Student: The target is a protein kinase from Herbaspirillum huttiense.

Target sequence: MASTNKHKRISVSNAEAILADLAKWAAGEIGVKLTWAILEERHVFSRQALQAKPEIKAAYLVAKKNLAGGRAELKRDLAVSELSKDALLELKFLREQVREYERKEALWKRRWQQIAYHVRARGMQISKVDAPIPEGVLPPSERETAEILHLFNKEIPASGQV

Starting minibinder: SSWDKFLDGIEEMQDEILDAIENADPEDKIDLIDLADAFDELEDFIEEYGDEITLNELLEFLEKYFFGSNFNEDLGSFVVEKILEAFEEYLASQ

In silico complex, binder last:
Amino acid sequence: MASTNKHKRISVSNAEAILADLAKWAAGEIGVKLTWAILEERHVFSRQALQAKPEIKAAYLVAKKNLAGGRAELKRDLAVSELSKDALLELKFLREQVREYERKEALWKRRWQQIAYHVRARGMQISKVDAPIPEGVLPPSERETAEILHLFNKEIPASGQV
Amino acid sequence: SSWDKFLDGIEEMQDEILDAIENADPEDKIDLIDLADAFDELEDFIEEYGDEITLNELLEFLEKYFFGSNFNEDLGSFVVEKILEAFEEYLASQ
């Protein structure tokens, strides 16, 4: 019993099986790896025999192109995911800044209500206190203004710092 | 043949790169995808020219497809060195 297999010819049924596998690769149903060596191993034909069949060569190129397209899609998805991640971090940072400004605004409103209460308690009208400084009167110096505003800082609770 | 040995070496490298894509961290996947695409171009180049490829033609190809501003220089240089080592062994056997 002797078997000679020096140059297997690709029959019609062999070609149909090879083409069916290449279609599955093109559809992503087998995996991401396709080379001529993989086809040689899987179907037991030489590289030269496989490449000599125009229909097999064309189907191989289509499958390789589709697999490369899948890698290109993955690359784009990775880039979009990274941009979305950066955008979410920036949004989170900006939201915290807005919350901090809102907190500061509420503290200044409470401070103003406190001042207004004590001004009225001493018999003064807010309209008189909120009137513009008359023409020709010197406003407080920058140093005097800073000292006055410093008192407000001492009286405002430092949320999250204690 | 020594040419078939060269082709087997190229395909082994290609297999390794493709396997690495699946398991790589996201930041490494992009570099490996670019390398996989460069190997697809190399396969087309080899198929077009066959065993008639000269060293100069291979060097020009590698410079064009295996280097770039977005390509990992260390990975690209390592792979190019391995491709050239395999090709020099083929040439020495001629």

All structures and outcomes here are computed, with each effect judged by comparing predicted interfaces rather than by measurement.

The first variant is E11Y, in the binder's first helix. E11 rests against target T35, hydrogen-bonds to the backbone of A37 and forms a salt bridge with R47. What happens?

Tutor: It ranks about the same, so the starting design stays. Tyrosine lies against target W36 and R47 and hydrogen-bonds to Q51, which may offset the lost glutamate contacts.

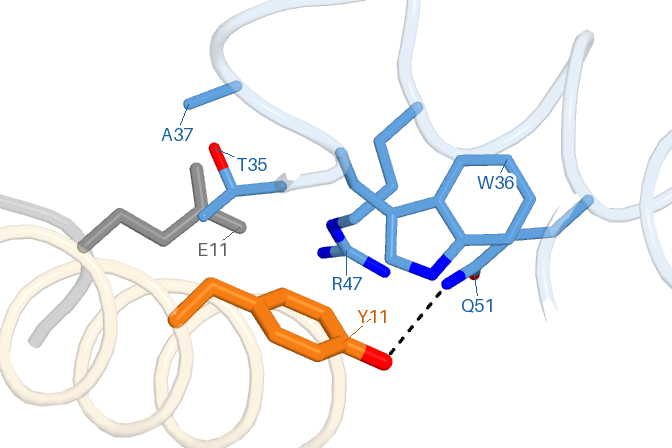
Binder E11Y near target T35, W36, A37, R47 and Q51, with the old side chain gray, the new one orange and target residues blue. In every panel, a dashed line is a polar contact in that particular model; a bond that most other predictions lack is treated as absent in the text.

Student: Next come L18H, D19I and E43N. Binder L18 touches target K33, D19 pairs with that lysine, and E43, in the second helix, contacts target Y60 and K64.

Tutor: Predicted affinity falls sharply, and the model cannot place the binder reliably. Removing two acids that face lysines could explain it, but the three replacements cannot be separated.

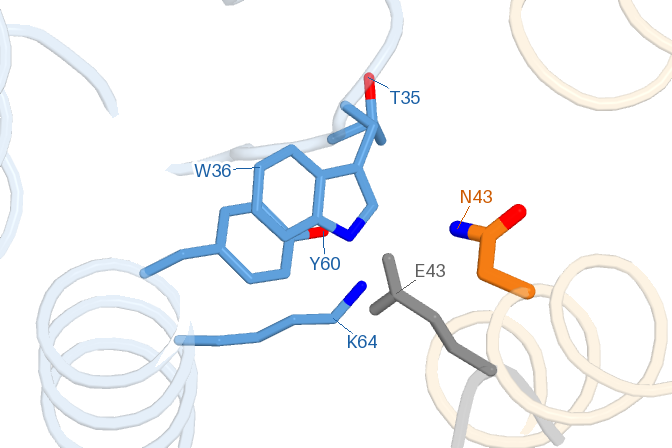
Binder E43N with target T35, W36, Y60 and K64.

Student: What about E11R, L18R and D44E? Binder E11 pairs with target R47, L18 leans on K33, and D44 only grazes L61.

Tutor: This ranks far worse, with no dependable binding arrangement. Both arginines would face positively charged target residues, so repulsion is a plausible cause.

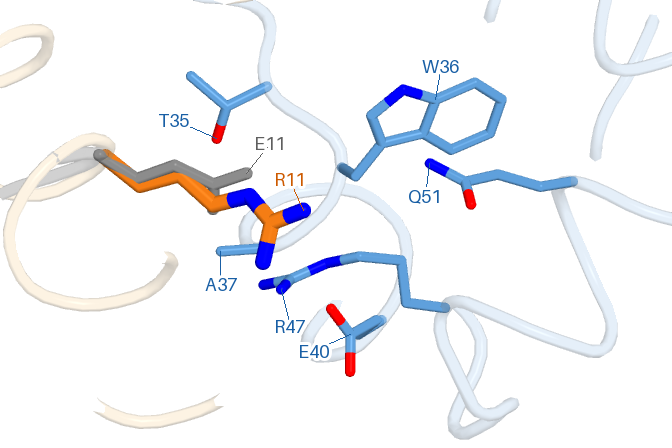
Binder E11R, overlaid on the earlier design's pose, with target T35, W36, A37, E40, R47 and Q51.

Student: And D8V, where the binder's aspartate forms a salt bridge with target R47?

Tutor: Predicted affinity is essentially unchanged, and the replacement is not kept. Valine hardly reaches R47, while binder Q14 gains a hydrogen bond to target K64 and L18 meets R71. Either the bridge matters little or those gains compensate.

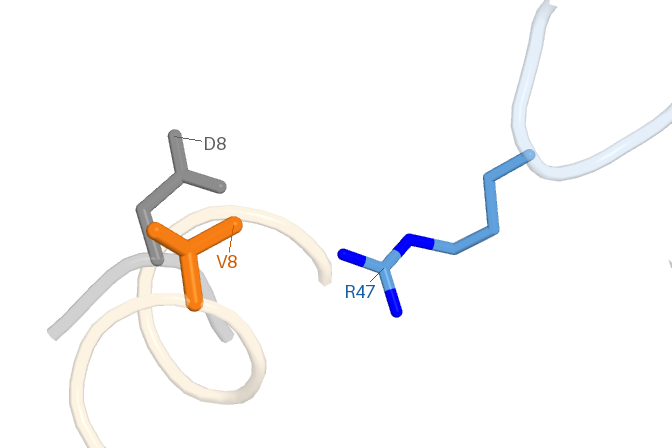
Binder D8V beside target R47.

Student: Now D8N, E11Q and E43D. Binder D8 and E11 both pair with target R47, while E43 pairs with K64 and hydrogen-bonds to Y60.

Tutor: The modelled interaction gets weaker. N8 hydrogen-bonds to target R47, Q11 merely rests on T35 and A37, and D43 keeps K64 but loses Y60. Neutralizing both of R47's acidic partners may be the cost, though that is not isolated.

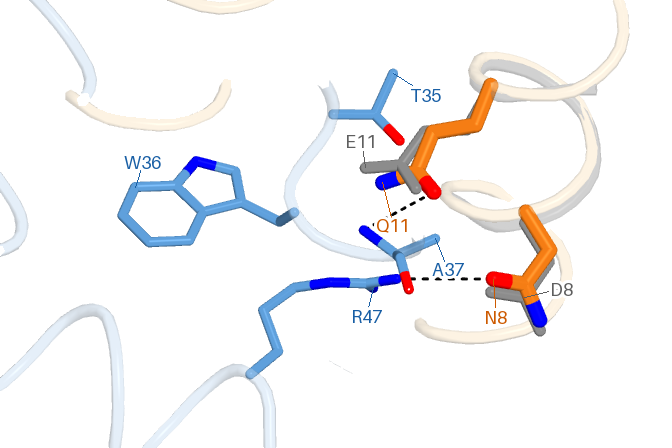
Binder E11Q and D8N with target T35, W36, A37 and R47.

Student: What does D15E do? Binder D15, in the first helix, sits against target K33.

Tutor: Predicted affinity rises greatly, making this the best design so far. E15 lies across target K33, T35 and I38 and hydrogen-bonds to T35. Binder E11 also gains contact with W36, including a backbone hydrogen bond, although D8 now sits near the like-charged target E40. The extra methylene probably lets the carboxylate reach the target's loop.

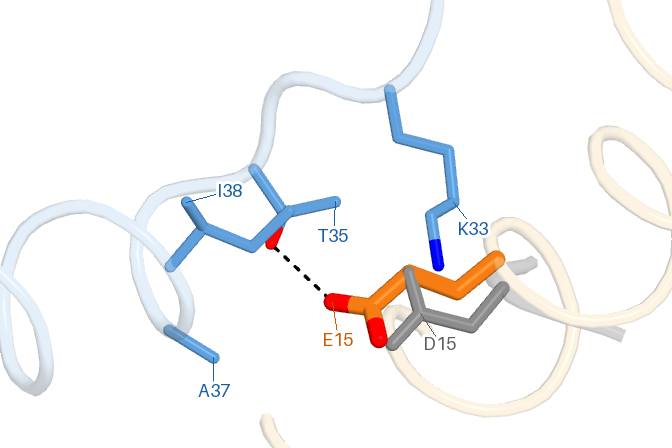
Binder D15E with target K33, T35, A37 and I38.

Student: On that design, what about E12R? Binder E12 has no consistent contact with the target.

Tutor: The modelled interaction gets stronger, and R12 joins E15 in the best design so far. It forms a salt bridge with target E41, so a long positive side chain seems to suit this acidic spot.

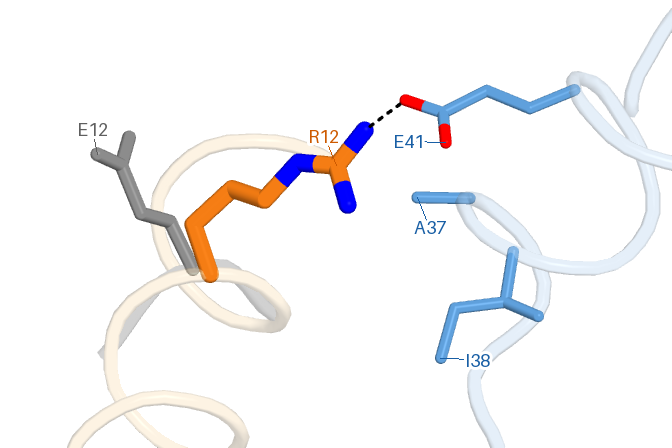
Binder E12R with target A37, I38 and E41.

Student: Next are I33S, D40E and E47W, in the second helix. Binder I33 nestles against target R71, L74 and K75, D40 pairs with K64 and R71, and E47 with K57.

Tutor: The variant ranks far worse, and its placement is uncertain. Serine offers little nonpolar surface, glutamate shifts a charge and tryptophan removes one. Any of these could contribute.

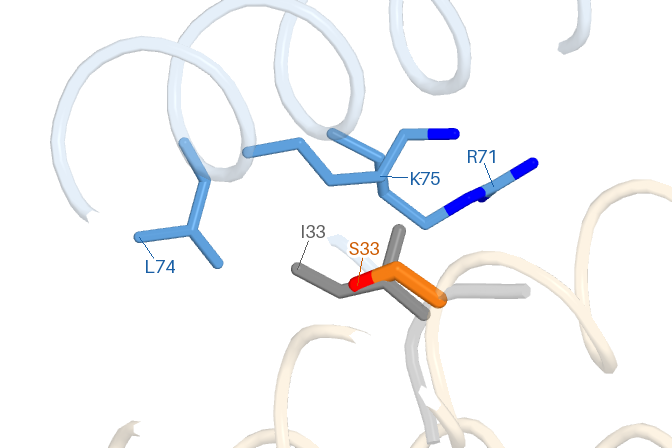
Binder I33S with target R71, L74 and K75.

Student: How about E11Q, D19Y and D44W? Binder E11 holds target R47 and the backbone of W36 and A37, D19 pairs with K33, and D44 has no lasting partner.

Tutor: There is a large fall in predicted affinity. The binder shifts, with Q11 against target K33 and T35, Y19 against V32, and W44 still unengaged. Binder L7 also leaves target R47. Losing two charged anchors may let the first helix slide.

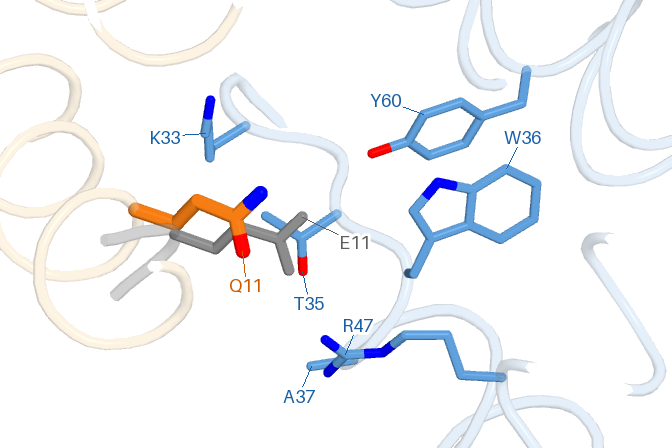
Binder E11Q with target K33, T35, W36, A37, R47 and Y60.

Student: And E15M? The binder's glutamate touches target K33, T35 and I38 and hydrogen-bonds to T35.

Tutor: It ranks worse. Methionine touches the same three residues without the hydrogen bond, and the links from binder R12 to target E41 and binder Q14 to target K64 disappear. Length alone appears insufficient without the polar tip.

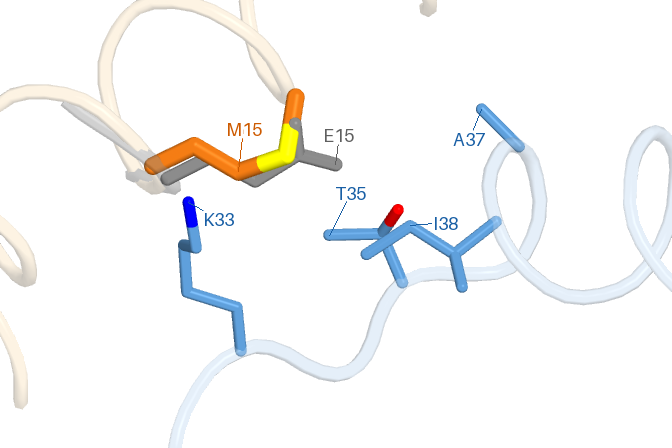
Binder E15M with target K33, T35, A37 and I38.

Student: Now E11D, L18I and E43D. Binder E11 holds target R47 and the W36 and A37 backbone, L18 touches K33 and R71, and E43 bonds to Y60 and K64.

Tutor: Predicted affinity rises, and all three enter the best design so far. D11 retains the salt bridge and both backbone hydrogen bonds, I18 settles against target V32 and K33, and D43 only brushes K64. A shorter acid or a branched side chain may fit more snugly, but no single replacement can take the credit.

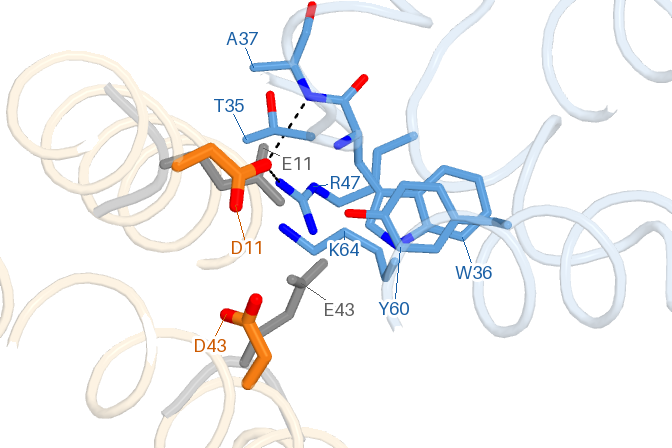
Binder E11D and E43D with target T35, W36, A37, R47, Y60 and K64.

Student: What happens with D34I? Binder D34, in the second helix, forms a salt bridge with target K75.

Tutor: The modelled interaction weakens. Isoleucine makes only glancing contact with K75, suggesting that the charge pair is what makes this position useful.

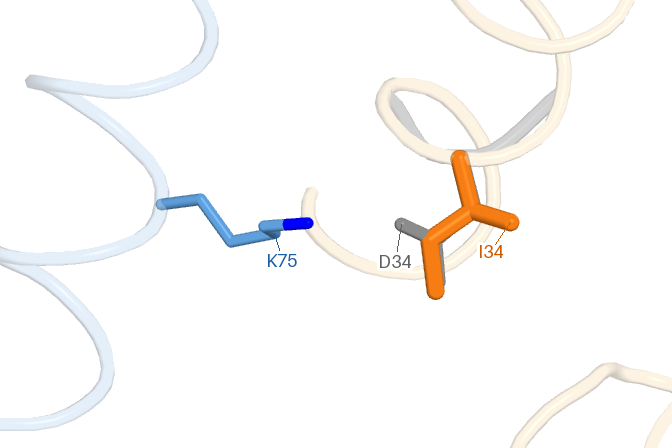
Binder D34I beside target K75.

Student: Then D4E, Q14W and E47D? Binder D4 skims target R47, Q14 hydrogen-bonds to K64, and binder E47 pairs with K57.

Tutor: That ranks far worse, and the binder sits differently. E4 finds no stable partner, W14 lies on target K33, and D47 bonds to target W36 and R47, while binder L7 and D8 lose that arginine. Tryptophan's bulk may force the rearrangement, though the other replacements could share the blame.

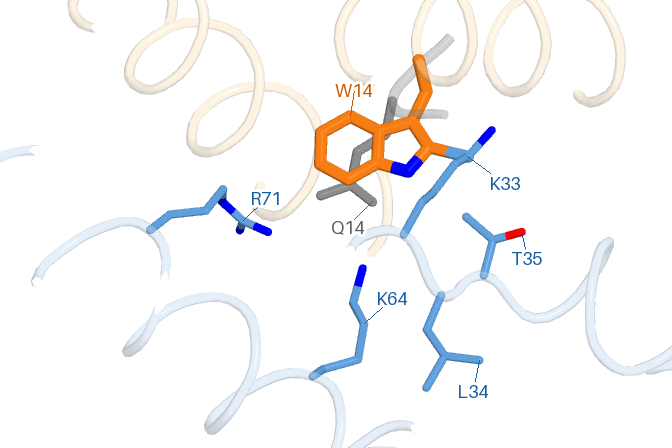
Binder Q14W with target K33, L34, T35, K64 and R71.

Student: What about D8L, D11Q and D40G? Binder D8 and D11 pair with target R47, D11 also holds the target's backbone, and D40 pairs with K64 and R71.

Tutor: Predicted affinity drops steeply, and no trustworthy complex emerges. Three acids facing positive residues vanish together, and glycine tends to destabilize helices, so several causes are possible.

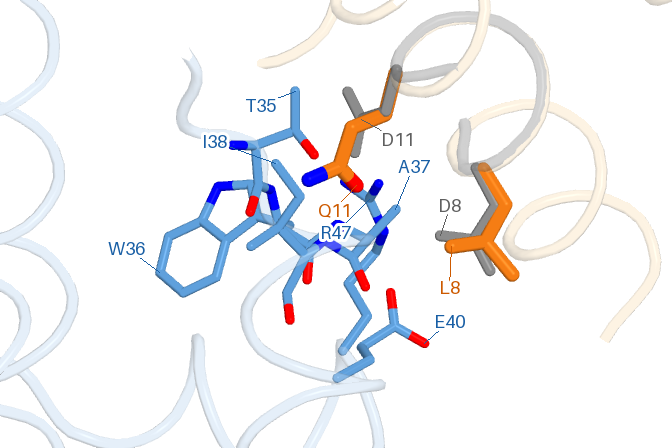
Binder D11Q and D8L, overlaid on the earlier design's pose, with target T35, W36, A37, I38, E40 and R47.

Student: And R12K, where the binder's arginine pairs with target E41?

Tutor: The ranking hardly moves, so R12 stays. Lysine only lightly touches target A37 and E41. The earlier gain may therefore owe more to replacing a negative charge with a positive one than to that particular salt bridge.

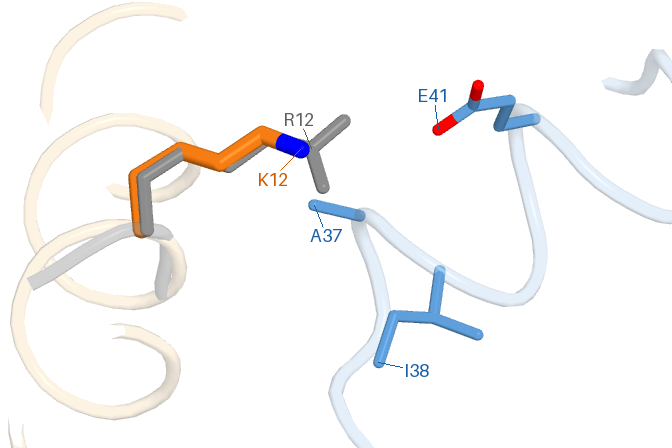
Binder R12K with target A37, I38 and E41.

Student: Next are D8I, D11E and P26M. Binder D8 and D11 pair with target R47, D11 hydrogen-bonds to the W36 and A37 backbone, and P26 just reaches L78.

Tutor: The modelled interaction gets much weaker. I8 loses steady contact, E11 keeps target T35 and R47 but neither backbone hydrogen bond, and M26 rests on L78. Those lost bonds may matter, but glutamate made them in earlier designs, so its length alone is not the explanation.

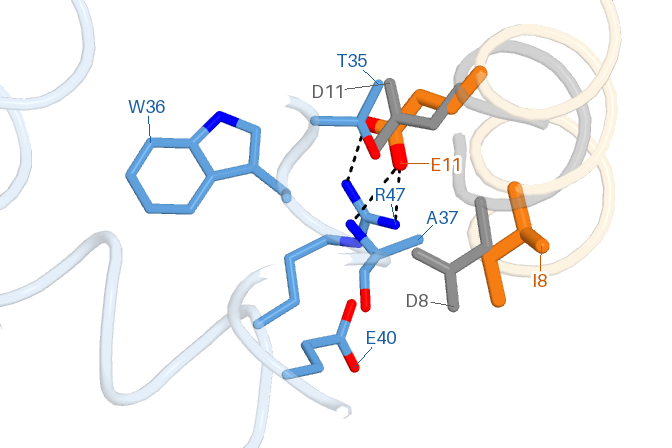
Binder D11E and D8I with target T35, W36, A37, E40 and R47.

Student: How do R12Q, K29N and D37K fare? Binder R12 pairs with target E41, K29 lies against L78, and D37 pairs with R71.

Tutor: They rank far worse, leaving the binder's position unresolved. Lysine at 37 would put a positive charge beside target R71, a likely source of repulsion, although the other two replacements may also hurt.

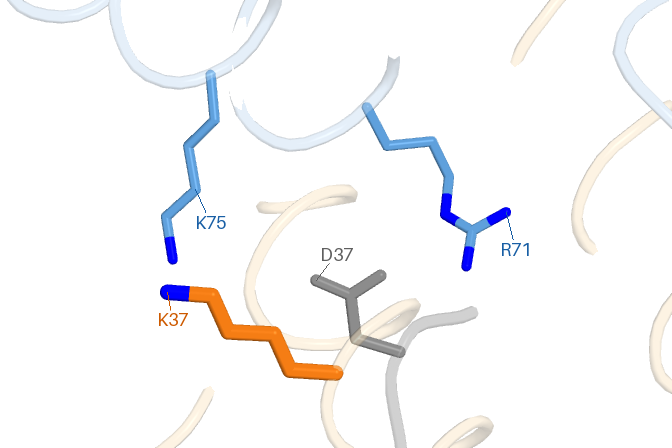
Binder D37K, overlaid on the earlier design's pose, with target R71 and K75.

Student: And L7D? Binder L7 lies against target R47 and hydrogen-bonds to it through the backbone.

Tutor: Predicted affinity falls. D7 still touches R47 and adds a salt bridge, but the backbone hydrogen bond goes; elsewhere, binder E47 packs against target K57. With binder D8 and D11 already pairing with R47, a third acid probably offers less than leucine's nonpolar surface.

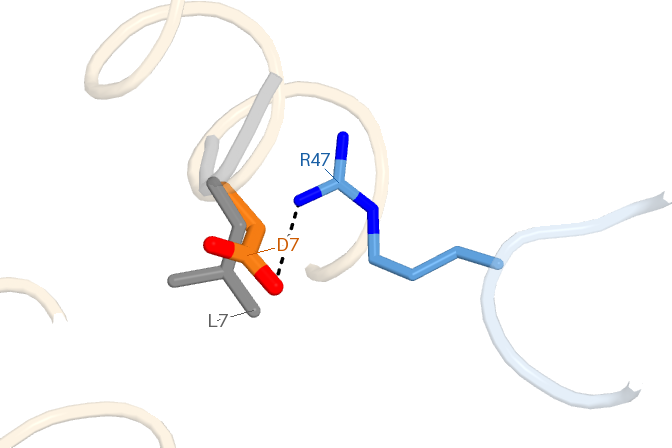
Binder L7D beside target R47.

Student: Which design is best overall, and what does this target want?

Tutor: The best carries E11D, E12R, D15E, L18I and E43D. It ranks far better than the start, and its interface is predicted with confidence.

Final sequence: SSWDKFLDGIDRMQEEIIDAIENADPEDKIDLIDLADAFDELDDFIEEYGDEITLNELLEFLEKYFFGSNFNEDLGSFVVEKILEAFEEYLASQ

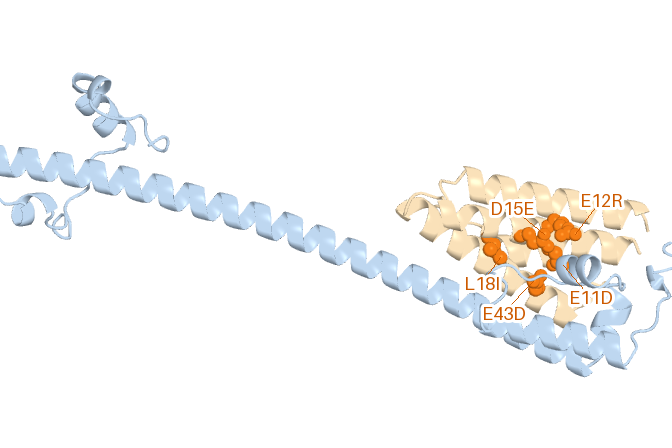
The whole final complex, with the target pale blue, the binder pale orange and side chains that differ from the start as orange spheres.

Tutor: On the binder's first helix, the predictions favor glutamate at 15, reaching target T35, a positive residue at 12 near target E41, and leucine over aspartate at 7. The best design has aspartate at 11, holding target R47 and the W36 and A37 backbone, although tyrosine was tolerated there at the start, as was valine at 8. Binder I18 and D19 cover target V32 and K33, and Q14 reaches K64.

On the second helix, they favor acids facing the target's positive residues: binder D34 with K75, D37 with R71, D40 with K64 and R71, and E47 with K57. Binder I33 and K29 supply packing against target L74 and L78. Of these, only position 34 is tested alone.

The predictions argue against stripping several acids at once, placing positive charges opposite the target's lysines and arginines, or trading the polar tip at 15 for a nonpolar one.